# Tuning a helical minibinder against a Campylobacterales DNA-binding protein

The starting design is a 68-residue minibinder that lays its first two helices across a largely hydrophobic face of a DNA-binding protein from Campylobacterales. Its third helix touches one edge, and salt bridges flank the nonpolar contacts.

Target sequence: MEISDIFNILHNAVESQQNGKKISHKEMATRLGVSMRTYQDWRIGNSKPQVVTAIFAMLGALEEDDLVRVVKKITKKAGK

Starting binder: SMQEGLDRLGEIIARLEKEDPEKFLAIAKAMLIIVELVPGAEEEPMSKMTPEQREIFERQMKKAKAAQ

Predicted complex (target, then binder):
Amino acid sequence: MEISDIFNILHNAVESQQNGKKISHKEMATRLGVSMRTYQDWRIGNSKPQVVTAIFAMLGALEEDDLVRVVKKITKKAGK
Amino acid sequence: SMQEGLDRLGEIIARLEKEDPEKFLAIAKAMLIIVELVPGAEEEPMSKMTPEQREIFERQMKKAKAAQ
Repeated sequence: MEISDIFNILHNAVESQQNGKKISHKEMATRLGVSMRTYQDWRIGNSKPQVVTAIFAMLGALEEDDLVRVVKKITKKAGK
Repeated sequence: SMQEGLDRLGEIIARLEKEDPEKFLAIAKAMLIIVELVPGAEEEPMSKMTPEQREIFERQMKKAKAAQ
């Protein structure tokens, strides 16, 4: 699985949270704090955010129960 | 390896999307937060260029804009 596939899954997850309402690449990029060009490049595999990719790979090395625990801590610390 | 970690993460979230949507959304939410909060997340390939490579690229971008 490539990092571009992961961004496509995340985009779909956001749309699902909006009852299936489409979200543009521009709006998603604004939410993530990046340019639309950067976000589009990530989705098609022209580039990748290196630090983010490394963090995702570290999350994937966890057992599922540990992964769920860690991601809930991250969300809590970010005040979300 | 990094690719093995990505493969595992992708397999977990694809399965949970169908089998346990609550866990899937918790993981997806944190992943989106990571993208938002990590400094330099929008680094593009050209940010790794030497000064000479950046100048060549910038000349090409100027030519492309002038042709619009």

All structures and effects on binding here are computed, not measured. Each candidate is compared with the baseline, meaning the best design so far.

## Candidate 1: A30Q+V35L

Predicted affinity falls sharply. In helix 2, A30 rests on target V71, and V35 sits among target F7, L32 and W42. Both replacements are larger, so crowding is plausible, but the complex is modelled too uncertainly to show their contacts.

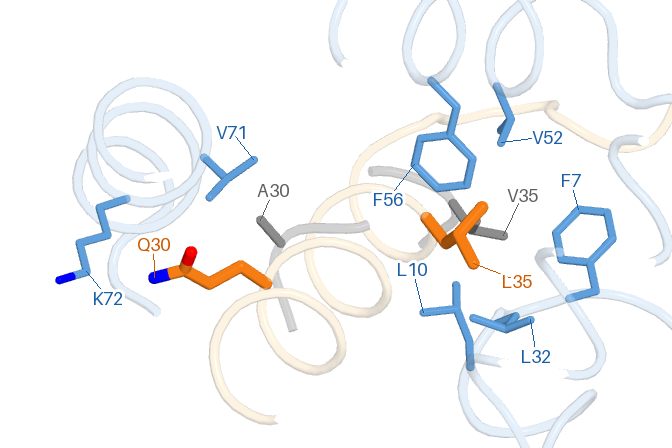
A30Q+V35L near target F7, L32 and V71, with old side chains gray, new ones orange and target residues blue. Here and below, any dashes link polar atoms that lie close in one sampled model; the discussion ignores those that don't recur across predictions.

## Candidate 2: L6H+R15Q

This helix 1 pair is predicted to be very damaging. H6 keeps leucine's contacts with target T53, F56 and A57, adding target I3 and a hydrogen bond to the target T53 backbone. Neutral Q15 loses arginine's salt bridge to target E64, which looks the likelier cost.

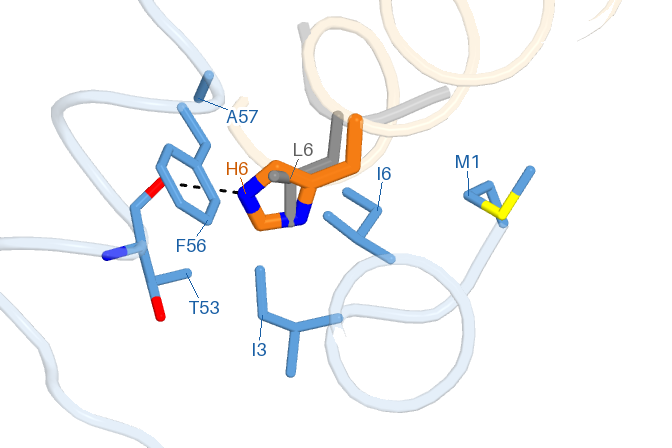
L6H beside target I3, T53, F56 and A57.

## Candidate 3: K29R+E36K

Predicted affinity holds steady. R29 keeps lysine's contact with target T75 but leaves target K80. The charge reversal at 36 trades a salt bridge to target K80 for packing on target L32. Contacts with that terminal lysine seem dispensable. The baseline stays.

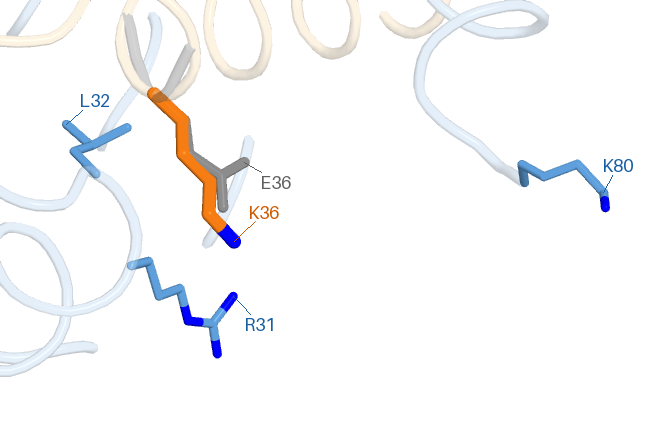
E36K with target R31, L32 and K80.

## Candidate 4: A26Y+I34A

Here predicted affinity falls a long way. Y26 lies against target K72, which alanine only grazed. I34, however, packed on target I55, F56 and I74, whereas A34 hardly reaches even the first. Lost hydrophobic packing is a reasonable suspect, though the two changes are not separated here.

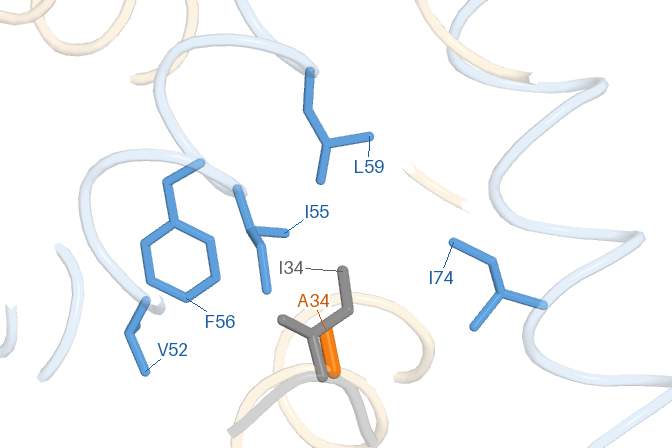
I34A among target I55, F56 and I74.

## Candidate 5: K23M+L37M

These helix 2 changes are predicted to be tolerated, without displacing the baseline. M23 retains packing on target V68 but gives up the salt bridge to target E64. M37 loses leucine's glancing touch on target A78. Neighbouring contacts reshuffle, perhaps compensating.

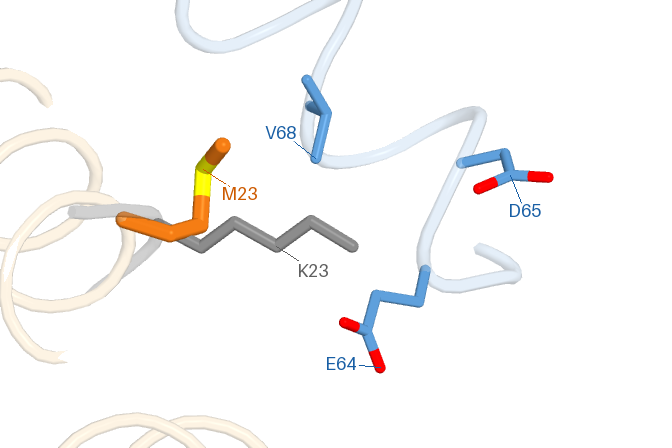
K23M near target E64, D65 and V68.

## Candidate 6: E36R

Predicted affinity is essentially unchanged, and so is the baseline. Like lysine, arginine abandons the bridge to target K80 and leans on target L32. Position 36 apparently accepts either charge.

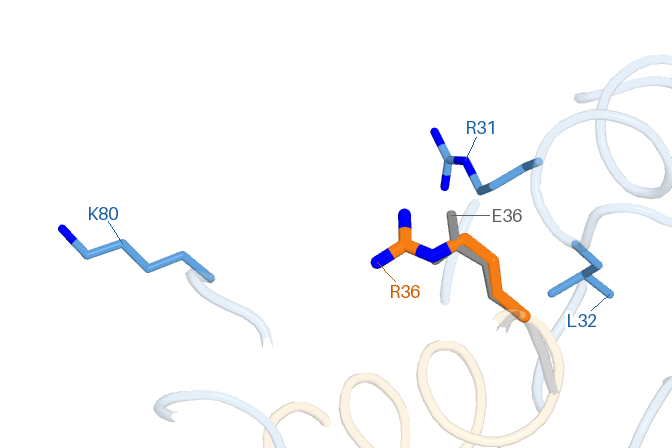
E36R with target R31, L32 and K80.

## Candidate 7: L6H

Predicted affinity rises, making this the new baseline. The histidine ring stays against target T53 and F56 but leaves target A57, and the whole binder shifts. Binder M2 gains target L32, L9 gains target L59, and A26 gains target K72, while Q3 and D7 lose hydrogen bonds to the backbone of target M1.

The benefit may come from this reseating more than from any one histidine contact. The result also points to R15Q as the problem in candidate 2.

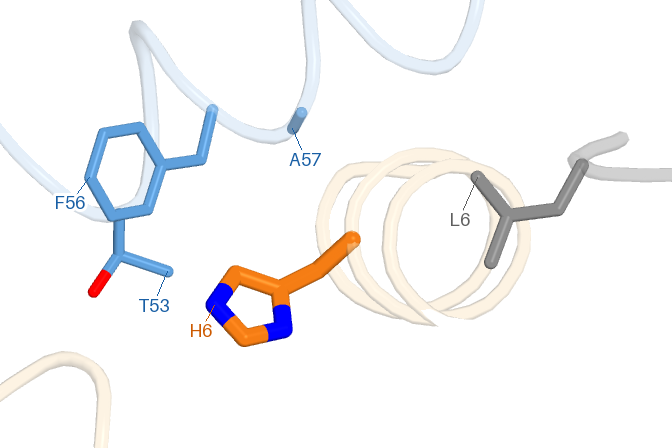
L6H against target T53, F56 and A57, with the old binder overlaid on the new pose.

## Candidate 8: M2Q

On this baseline, the change is predicted to be damaging. Methionine, at the start of helix 1, spans target L32, W42, T53, A54 and A57. The more polar glutamine keeps only the two alanines, so in this pose it seems to give up packing with little in return.

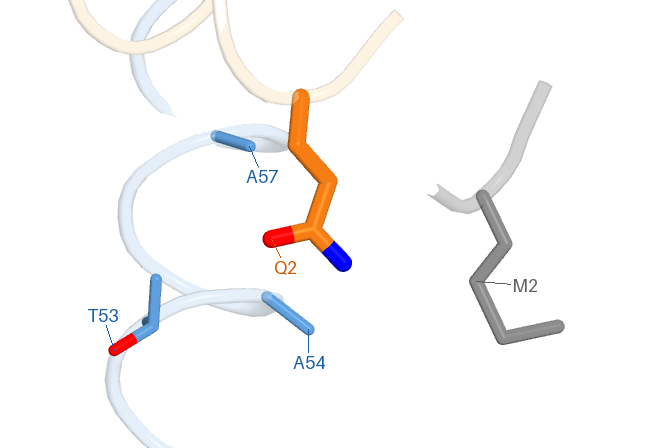
M2Q near target T53, A54 and A57, with the old binder overlaid on the new pose.

## Candidate 9: I33M+P45H

The pair is predicted to be advantageous, and both changes enter the baseline. M33 keeps target A78 while exchanging target T75 and K80 for target M1 and I74. In helix 3, H45 keeps proline's contact with target F56 but loses target V52.

Salt bridges also appear from binder R8 to target E63 and from binder K23 to target D65. These may help, but this comparison cannot divide the credit between the changes.

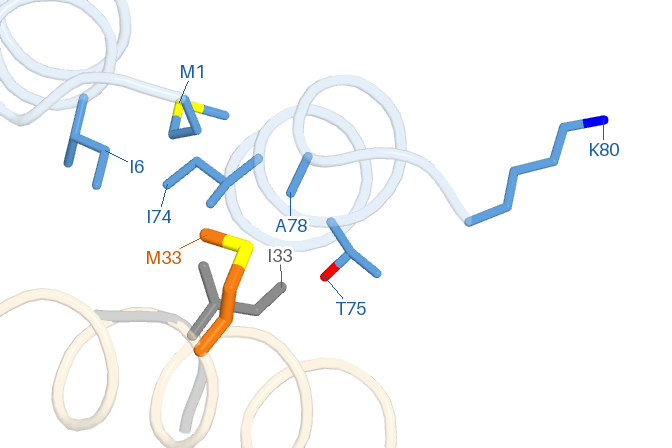
I33M amid target M1, I74, T75, A78 and K80.

## Candidate 10: I34A

With this single change, predicted affinity falls. Isoleucine covers target I55 and F56, while alanine reaches only the phenylalanine. This supports the suspicion from candidate 4 that the patch needs more nonpolar bulk than a methyl group supplies.

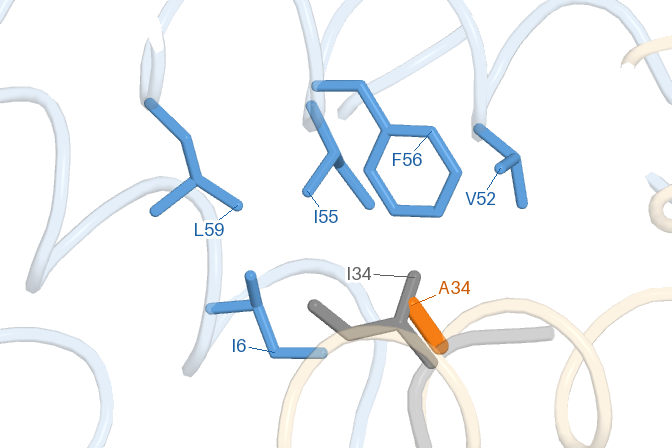
I34A facing target I55 and F56.

## Candidate 11: K23L+E44N

A large fall in predicted affinity follows. L23 still touches target V68 but cannot bridge to target E64 and D65. N44 loses glutamate's packing on target P49 and Q50, and the binder shifts. Since K23M was tolerated in an earlier pair, the lost charge at 23 may not be the whole explanation.

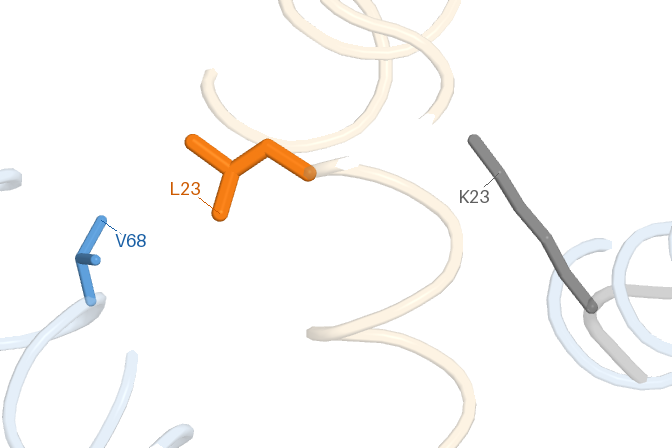
K23L beside target V68, with the old binder overlaid on the new pose.

## Candidate 12: M2Q+M33I

Predicted affinity rises, and the baseline takes both changes. The restored I33 returns to target T75, A78 and K80. Q2 lacks methionine's contacts with target W42 and T53, but this time it packs on target L32 and hydrogen-bonds to its backbone, besides touching target A54 and A57.

This sequence differs from candidate 8 only by P45H, so H45 is predicted to help in this setting. It may favor a seating in which the Q2 amide finds a partner.

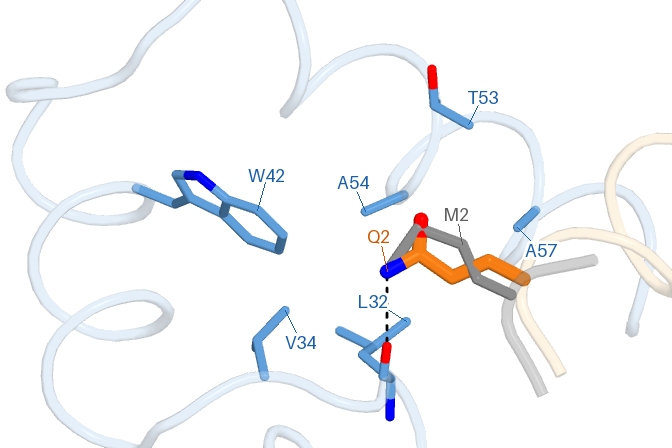
M2Q near target L32, W42, A54 and A57.

## Candidate 13: G40D+A41F

These changes, where the loop enters helix 3, are predicted to be severely damaging. D40, like glycine, only brushes target P49. F41 adds target P49 to alanine's contact with target V52. Elsewhere, binder R8 loses its bridge to target E63, and binder E44 leaves target V52. Lost loop flexibility or crowding by the ring could be responsible.

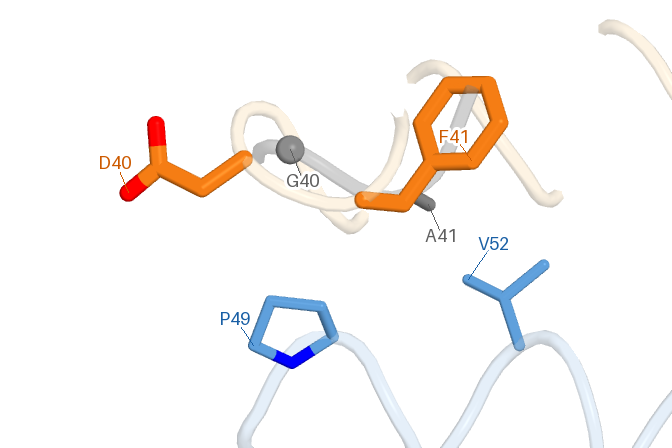
G40D+A41F beside target P49 and V52.

## Candidate 14: R15L+A30M

Predicted affinity falls steeply. M30 adds target L59 to alanine's contacts with target V71 and I74, but L15 forfeits the bridge to target E64. Binder R8 also loses its hydrogen bonds to the backbone of target G60 and L62. The extra packing apparently cannot offset these polar losses, and may itself crowd the interface.

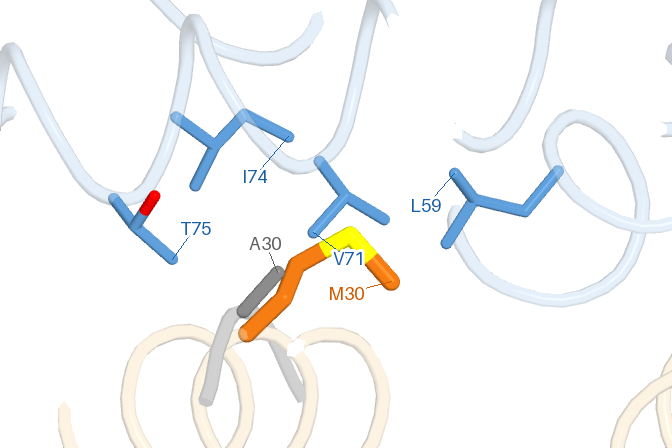
A30M among target L59, V71 and I74.

## Candidate 15: R15P+L16F

The combination is predicted to be damaging. F16 packs on target E64, which leucine scarcely reached, but P15 loses the salt bridge to it and may distort helix 1. Binder R8 also lets go of target E63. All three replacements of R15 accompany a predicted loss, although none was made alone.

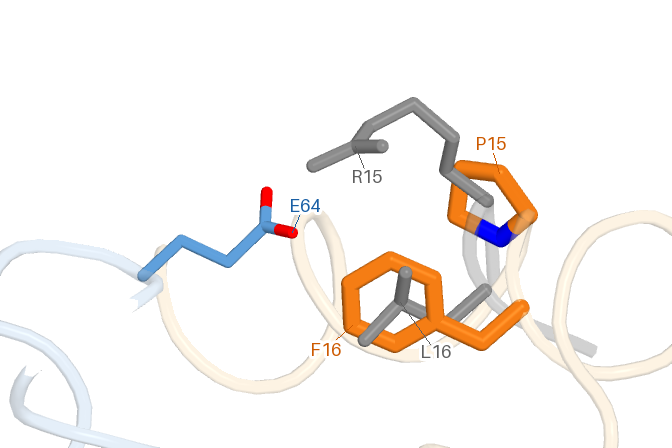
R15P+L16F next to target E64.

## Candidate 16: I33V

Valine is predicted to be tolerated, and the baseline keeps isoleucine. The shorter side chain holds target A78 but loses target T75 and K80, suggesting that those outer contacts contribute little.

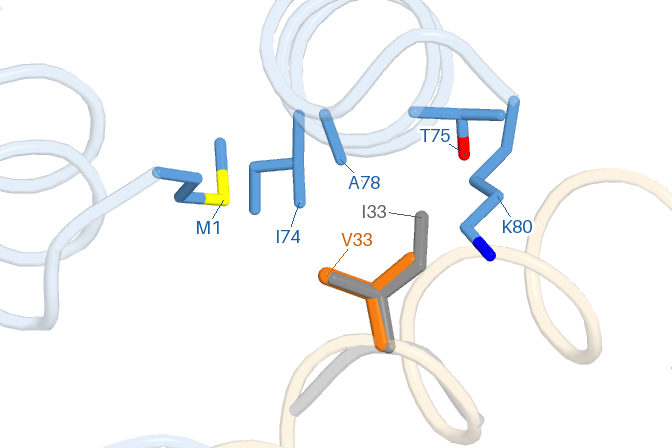
I33V near target T75, A78 and K80.

## Candidate 17: K48R

Predicted affinity stays about level, so the change is not carried forward. In helix 3, arginine packs on and hydrogen-bonds to target T53 just as lysine does. Either long, basic side chain seems to serve.

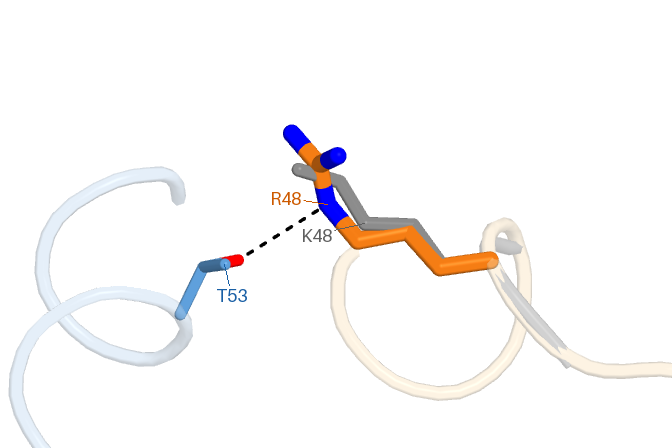
K48R beside target T53.

## The final design and what the target wants

The best design is candidate 12, which carries M2Q+L6H+P45H relative to the start. Its predicted affinity is far higher, and its interface is modelled with confidence.

Final binder: SQQEGHDRLGEIIARLEKEDPEKFLAIAKAMLIIVELVPGAEEEHMSKMTPEQREIFERQMKKAKAAQ

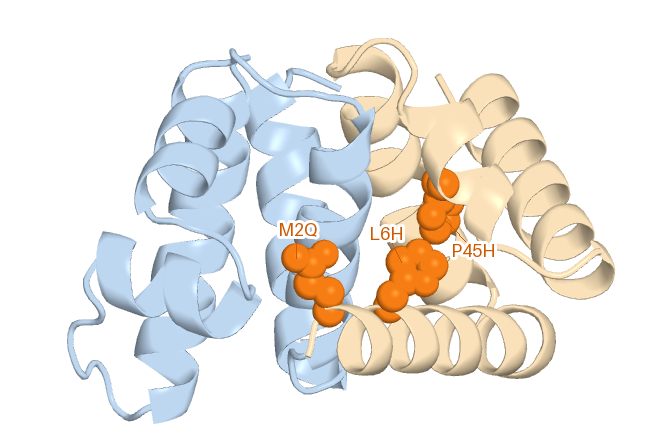
The final complex, with the target pale blue, the binder pale orange and side chains that differ from the start as orange spheres.

The predictions favor a hydrophobic center around target F56, covered by binder L9, M31, I34 and V35, with I12 and I27 on target L67. Of these, I34 has the most direct support. Histidines suit binder positions 6 and 45, against target T53 and F56 respectively, while Q2 is favored only alongside H45 and I33.

At the target's acidic edge, the models favor keeping binder R15 on target E64 and binder R8 on target E63, though neither was tested alone. Position 33 accepts a smaller nonpolar residue, 36 accepts either charge, and 48 takes lysine or arginine.

The predictions argue against shrinking I34 or removing the charge at 15. On evidence from paired changes only, they also discourage enlarging A30, V35 or A41 and replacing G40 or E44.